Client: The target is a SET domain-containing protein from Pseudomonadota: MLMVKTYLDRSPIHGLGVFAAEFIPKGTKIWRYVEGYDRCYTPKQFAKLPKQAREYLKDYAYRVDGEIIFTVDNDHYINHSDKPNTYLHNGYAIAARNIRKGQEITNDYREFDPELCAAFLKTKK

The starting minibinder is: MLSYESLSPSAKEAFERFEERNKNGSFGGAKKRKLERFLASKGQKNYKSYSEIDYSKFSDLDLAFVAYLFYLLKQ

This is the structural model for those sequences.
Amino acid sequence: MLMVKTYLDRSPIHGLGVFAAEFIPKGTKIWRYVEGYDRCYTPKQFAKLPKQAREYLKDYAYRVDGEIIFTVDNDHYINHSDKPNTYLHNGYAIAARNIRKGQEITNDYREFDPELCAAFLKTKK
Amino acid sequence: MLSYESLSPSAKEAFERFEERNKNGSFGGAKKRKLERFLASKGQKNYKSYSEIDYSKFSDLDLAFVAYLFYLLKQ
């Protein structure tokens, strides 16, 4: 779940990007997985989804231990940067510096660890 | 296409860390989108095929990540 106000717009990086709709101070917790808000599908549940939903999730969802994890908000539009304004710590995405209203929010995709997301789900089941 | 066999020793090590970290999880269907967004962030856009990509400014970590995503796309 994105814990800050965002909007989607065209990105100079690629396609759509996620932009700060408010000032975000350095150290702000921007994102974490929230059980009951974000989605987790078993393979059986995924197979029962309508075709269009299954096709959409193929582009935007993650797979961990056969389960399908989908962040339901603008999070899945976040672009990569070599100089990202976020970093991952203890299952949070955190503002690495002040992010002004209208600045694009970016991650380092090479930091992504689906095992941390899966471990978070496993400990809550 | 960029492959594990073509990687430097340090890039092979990074690839193996990606493989180990993701053995129980993956980008799922998102691997193609993540690859294209990553390449675009490096200025690689509007290519007609992956063979047109200029890797000359990619780090060993970048090369390992791209090779790993290509590996996943072949699975």
């Amino acid at each position: 779940m994105l814990m800050v106000k965002t909007y989607l717009d065209r990105s100079p990086i690629h396609g759509l990007g996620v932009f700060a709709a408010e000032f975000i101070p350095k150290g702000t917790k921007i994102w974490r997985y929230v059980e009951g808000y974000d989605r987790c599908y078993t393979p059986k549940q995924f197979a029962k989804l309508p075709k269009q939903a299954r096709e959409y999730l193929k582009d935007y969802a993650y797979r961990v231990d056969g389960e399908i994890i989908f962040t339901v908000d603008n999070d899945h539009y976040i672009n990569h940067s070599d100089k990202p304004n976020t970093y991952l710590h203890n299952g949070y995405a955190i503002a690495a510096r002040n992010i002004r209203k209208g600045q694009e929010i970016t991650n380092d995709y090479r930091e992504f660890d689906p095992e941390l997301c899966a471990a978070f789900l496993k400990t809550k089941k | 296409m960029l492959s594990y066999e073509s990687l430097s020793p340090s890039a092979k090590e990074a690839f193996e860390r990606f493989e180990e970290r993701n053995k129980n999880g993956s980008f799922g269907g998102a691997k193609k989108r993540k690859l294209e967004r990553f390449l675009a962030s490096k200025g690689q856009k509007n290519y007609k095929s992956y063979s047109e990509i200029d890797y000359s400014k990619f780090s060993d970590l970048d090369l390992a990540f791209v090779a790993y995503l290509f590996y996943l796309l072949k699975q």

Consultant: Every structure and change in binding discussed here is a computer prediction, not a measurement.

Client: What happens with tyrosine in place of the binder's Arg37, in helix 2?

Consultant: That is computed to be unfavorable. Arg37 lies against the target's His14, Tyr77 and Tyr109 and hydrogen bonds to the backbone of His76. With tyrosine, the binder cannot be placed reliably. A rigid ring probably cannot reproduce the reach and hydrogen bonding of arginine.

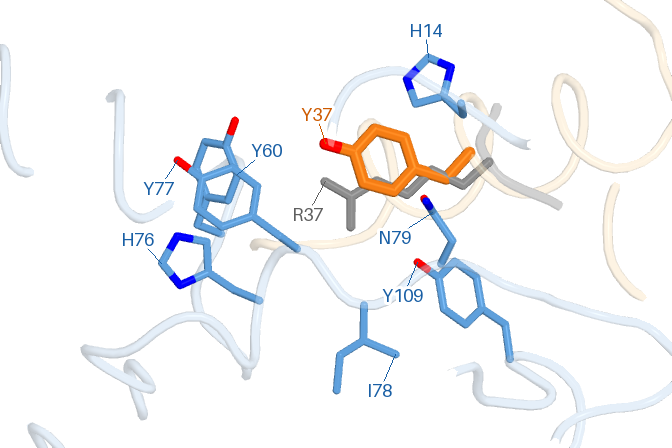
Tyrosine (orange) in place of binder Arg37 (gray), with target residues in blue, including His14, Tyr77 and Tyr109. In every panel, a dashed line is a polar contact in that particular model; the text goes by what most predictions agree on, which may be fewer bonds.

Client: And arginine in place of the binder's Lys42, with alanine in place of Leu61?

Consultant: This candidate is far inferior by the score. Lys42, in helix 2, forms a salt bridge with target Asp82 close to target Arg110, which Leu61 touches from helix 3. The new arrangement is uncertain. A bulkier cation beside Arg110 could hurt, as could losing the leucine's surface.

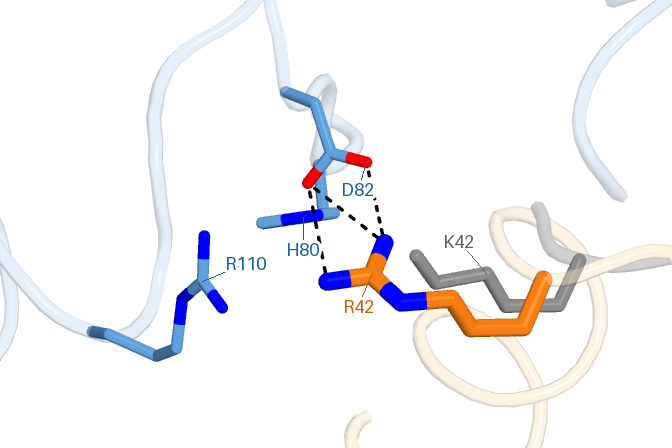
Arginine in place of binder Lys42, near target His80, Asp82 and Arg110.

Client: What about glutamate in place of Arg33, in the binder's helix 2?

Consultant: It is computed to be strongly unfavorable. Arg33 rests against target Asp59 and Tyr60 and hydrogen bonds to the latter. No dependable structure emerges for the mutant, but reversing the charge beside an aspartate plausibly turns attraction into repulsion.

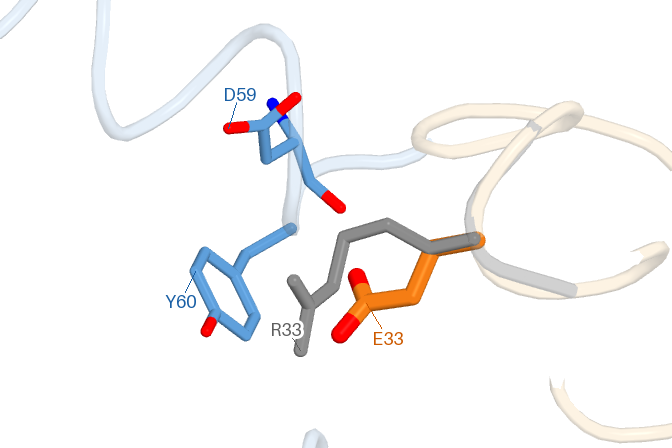
Glutamate in place of binder Arg33, overlaid on the earlier pose beside target Asp59 and Tyr60.

Client: Suppose the binder has leucine in place of Arg37 and aspartate in place of Ala40?

Consultant: By the score, that pair is far inferior. Both original helix 2 residues touch target His14, and the replacements' contacts are unresolved. Leucine's side chain cannot hydrogen bond, while aspartate puts a charge where a methyl group sat. Either could be responsible.

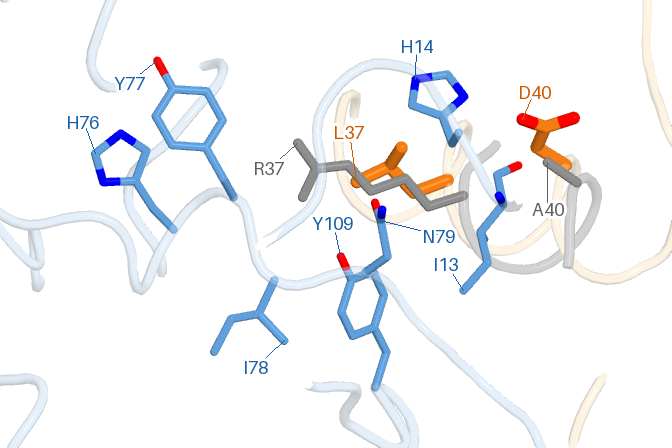
Leucine and aspartate in place of binder Arg37 and Ala40, near target His14, Tyr77 and Tyr109.

Client: How about tyrosine in place of the binder's Phe18, plus methionine in place of Phe65?

Consultant: Together they are computed to be highly unfavorable. Phe18 in helix 1 and Phe65 in helix 3 both lean on target Arg110, and Phe65 also meets target Tyr109. Flat rings suit such neighbors, so losing one may matter, but the candidate has no trustworthy placement and the mutations cannot be separated.

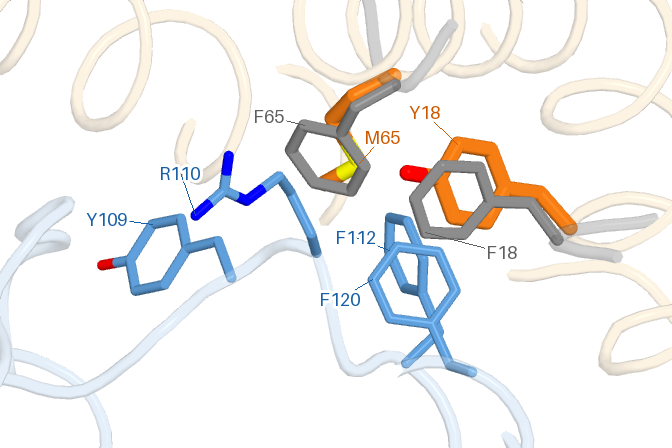
Tyrosine and methionine in place of binder Phe18 and Phe65, near target Tyr109, Arg110 and Phe112.

Client: What does threonine in place of the binder's Arg37 do?

Consultant: It leaves the design far inferior by the score. The geometry is uncertain, but threonine, although able to hydrogen bond, is probably too short to reach the target backbone as arginine does.

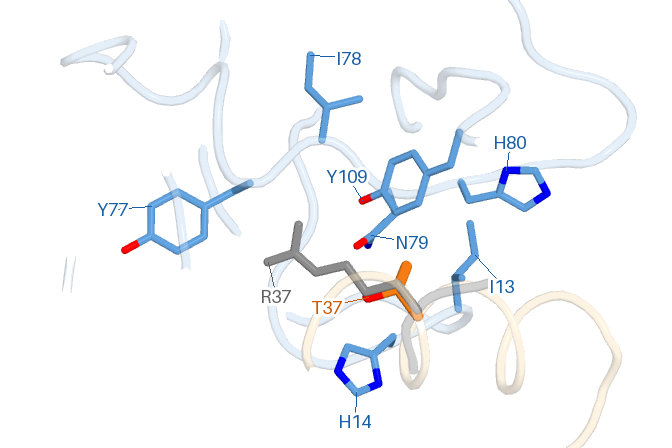
Threonine in place of binder Arg37, near target His14, Tyr77 and Tyr109.

Client: And methionine in place of the binder's Arg21, with glutamine in place of Phe38?

Consultant: The computed effect is very unfavorable. Arg21, in helix 1, hydrogen bonds to the backbone of target Arg110, while Phe38, in helix 2, sits against target His80 and Arg110. The mutations remove a donor and an aromatic face. Without a reliable model of this complex, I cannot say which matters more.

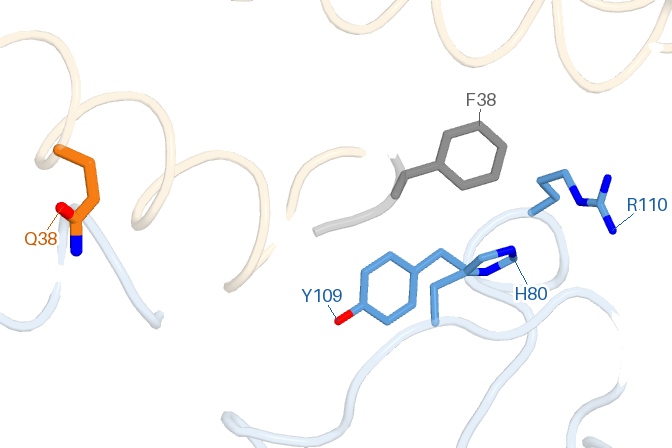
Glutamine in place of binder Phe38, overlaid on the earlier pose beside target His80, Tyr109 and Arg110.

Client: How does aspartate in place of the binder's Phe65 fare?

Consultant: It is far inferior by the score. Although aspartate could in principle pair with target Arg110, no settled arrangement appears. I infer that covering the target's Tyr109 and Arg110 with a broad ring is worth more here than an opposite charge.

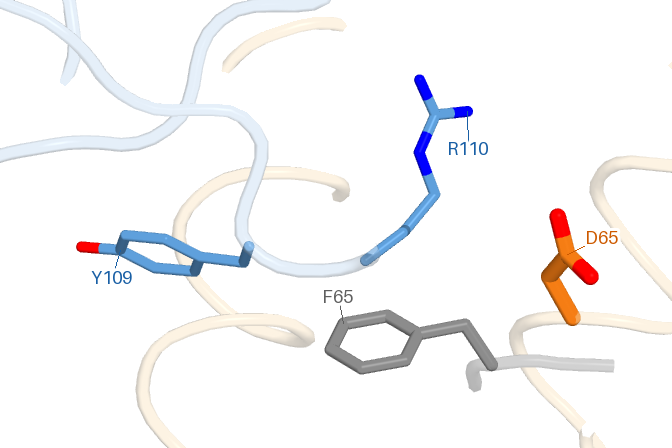
Aspartate in place of binder Phe65, overlaid on the earlier pose beside target Tyr109 and Arg110.

Client: What about isoleucine in place of the binder's Arg37?

Consultant: That is computed to be strongly unfavorable, so the starting design remains the running best. Isoleucine's contacts cannot be assigned, but a short, branched hydrocarbon presumably fits poorly where arginine extends past the target's rings to its backbone.

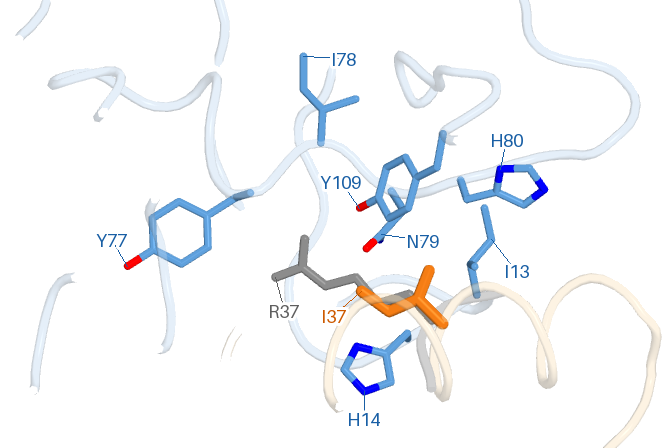
Isoleucine in place of binder Arg37, near target His14, Tyr77 and Tyr109.

Client: What comes of leucine in place of Gly25 and glutamate in place of Ser26, in the binder's loop after helix 1?

Consultant: This candidate is superior by the score and becomes the running best. Gly25 only grazes the target, whereas Leu25 nestles against its Tyr62, Val64 and Cys117. Glu26 keeps serine's backbone hydrogen bond with target Arg63 and also lies against that residue. Elsewhere, binder Lys45 loses its hydrogen bond to the backbone of target Pro12. Added packing may explain the gain, though neither mutation is tested alone.

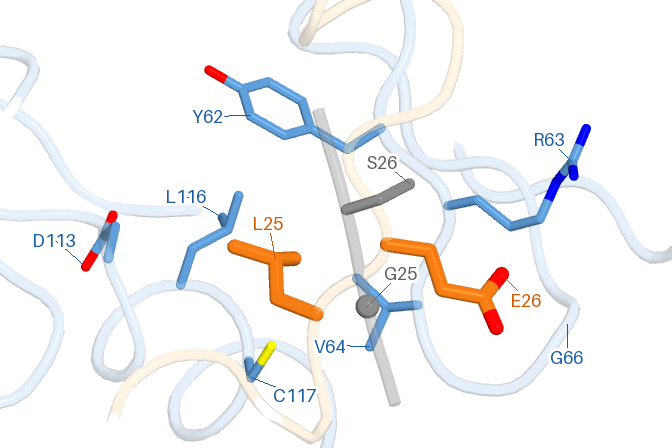
Leucine and glutamate in place of binder Gly25 and Ser26, near target Tyr62, Arg63, Val64 and Cys117.

Client: On that background, what about glutamine in place of Lys31, in the binder's helix 2?

Consultant: It is computed to be strongly favorable and is carried forward. Lys31 has no consistent partner, while Gln31 touches target Tyr62, and binder Asn24 gains contact with target Asp65. A neutral amide may sit more comfortably than a charge beside that ring, helping the nearby loop settle.

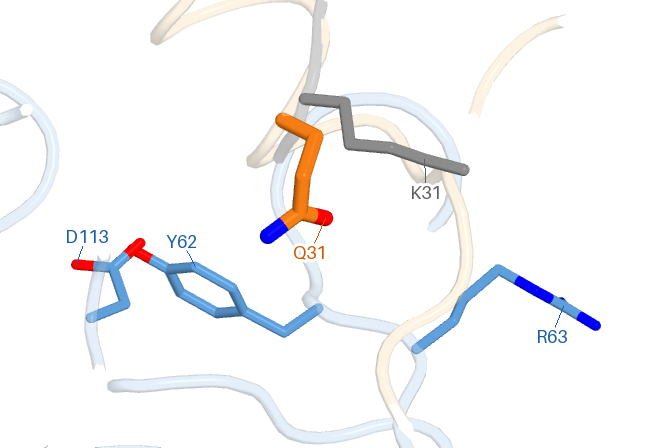
Glutamine in place of binder Lys31, near target Tyr62, Arg63 and Asp113.

Client: And serine in place of the binder's Ala30, with alanine in place of Phe65?

Consultant: By the score, this is inferior to the running best. Ser30, in helix 2, retains the backbone hydrogen bond with target Ala61 and adds a hydrogen bond to target Tyr62, but packs less against Ala61. Ala65 still meets target Arg110 and Phe112 but misses Tyr109, and binder Leu25 loses touch with Phe112. The lost packing may outweigh the new bond.

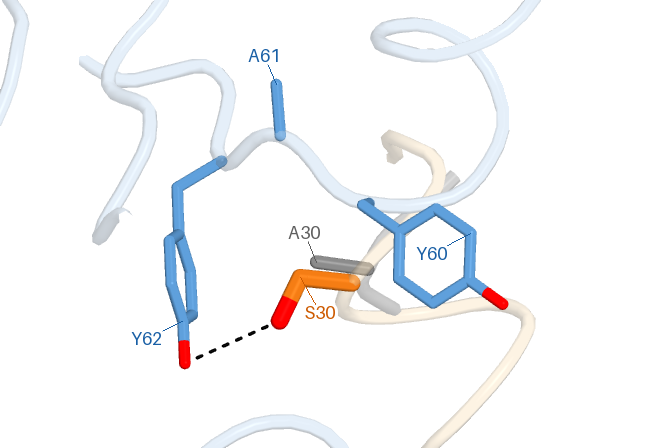
Serine in place of binder Ala30, near target Tyr60, Ala61 and Tyr62.

Client: What if the binder has phenylalanine in place of Leu25 and serine in place of Gly28?

Consultant: These loop mutations are computed to be very unfavorable. In the running best, Leu25 touches target Phe112 and Cys117. Phe25 meets the target's Tyr62, Val64, Cys117 and Phe120, and Ser28 hydrogen bonds to its backbone at Ala61 and Tyr62, whereas glycine hardly makes contact. Binder Asn24 stops packing against target Asp65, but the contacts do not explain so large a drop. Loop strain is one possibility.

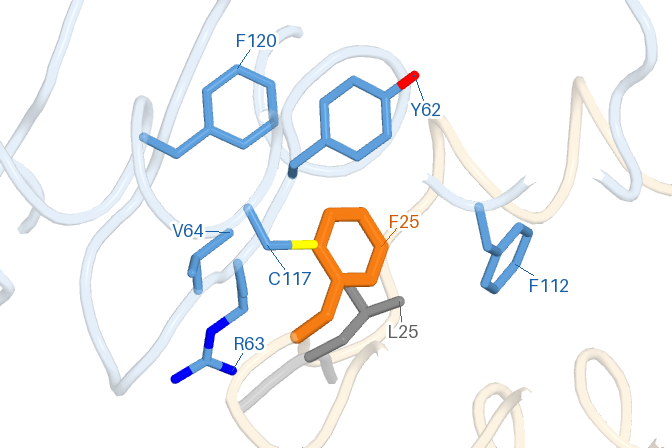
Phenylalanine in place of binder Leu25, near target Tyr62, Val64, Phe112, Cys117 and Phe120.

Client: How about methionine in place of the binder's Phe18 and glutamine in place of Glu26?

Consultant: The pair is computed to be favorable, giving a new running best. Met18 touches target Phe112, as Phe18 does by this stage. Gln26 keeps its packing and backbone bond with target Arg63 and its hydrogen bond to the backbone of target Gly66, but gives up the salt bridge to Arg63. Binder Leu25 and Leu69 also lose contact with Phe112, so the contacts offer no clear reason for the gain.

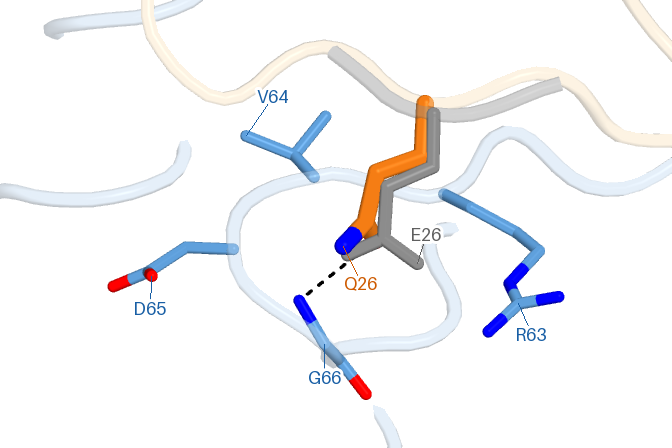
Glutamine in place of binder Glu26, near target Arg63, Val64, Asp65 and Gly66.

Client: And isoleucine in place of the binder's Phe27, with leucine in place of Arg37?

Consultant: That candidate is far inferior by the score. Loop position 27 merely brushes target Arg63 either way. Arg37 now hydrogen bonds to the target's Asn79, Tyr109 and the backbone of Leu16 and Tyr77, whereas Leu37 only rests against Tyr109. Binder Leu25, Gln31 and Lys34 gain contacts, and Met18 loses its hold on target Phe112. Losing arginine's network is the likeliest cause, consistent with the single mutations there.

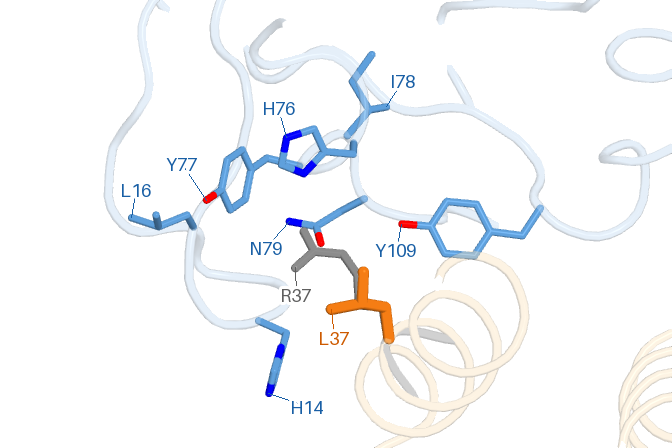
Leucine in place of binder Arg37, near target His14, Leu16, Tyr77, Asn79 and Tyr109.

Client: What does aspartate in place of Asn24, in the binder's loop, do?

Consultant: It is about level by the score and is not kept. The backbone hydrogen bond and packing with target Asp65 persist. Asp24 adds contact with target Leu121 but brings a negative charge near Asp65, and these effects may cancel.

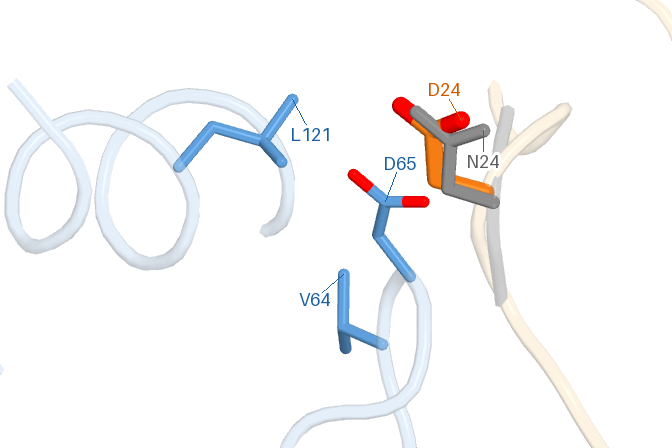
Aspartate in place of binder Asn24, near target Val64, Asp65 and Leu121.

Client: Which design is best overall?

Consultant: The one carrying Met18, Leu25, Gln26 and Gln31, which is far superior to the start by the score and has a confidently predicted interface: MLSYESLSPSAKEAFERMEERNKNLQFGGAQKRKLERFLASKGQKNYKSYSEIDYSKFSDLDLAFVAYLFYLLKQ

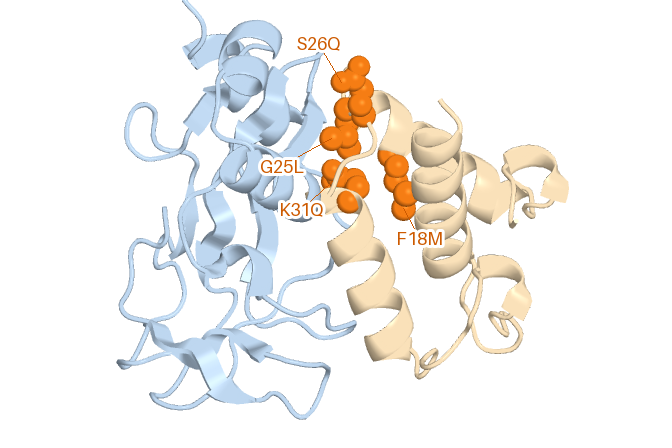
The final complex, with the target pale blue, the binder pale orange and side chains that differ from the start as orange spheres.

Client: So what does this target want from a binder?

Consultant: The predictions favor arginine at binder position 37, reaching among the target's His14, Tyr77 and Tyr109 to hydrogen bond with its backbone. They also favor binder Arg33 against target Tyr60, and an aromatic ring at binder position 65 against target Tyr109, Arg110 and Phe112. The binder's Phe38, Leu61 and Asp62 surround that same Arg110, and its Lys42 pairs with target Asp82, though none of these is tested alone.

Binder positions 24, 26, 29 and 30 make backbone hydrogen bonds along the target's stretch from Lys58 to Asp65. Nearby, neutral glutamine at binder position 31 gives the clearest predicted gain, although its contact with target Tyr62 comes and goes. The binder's Leu25, Met18 and Gln26 are supported only as parts of pairs.

The predictions argue against replacing the binder's Arg37, putting acids at its positions 33 or 65, or enlarging its loop positions 25 and 28 together. Extra contacts alone do not ensure better predicted binding.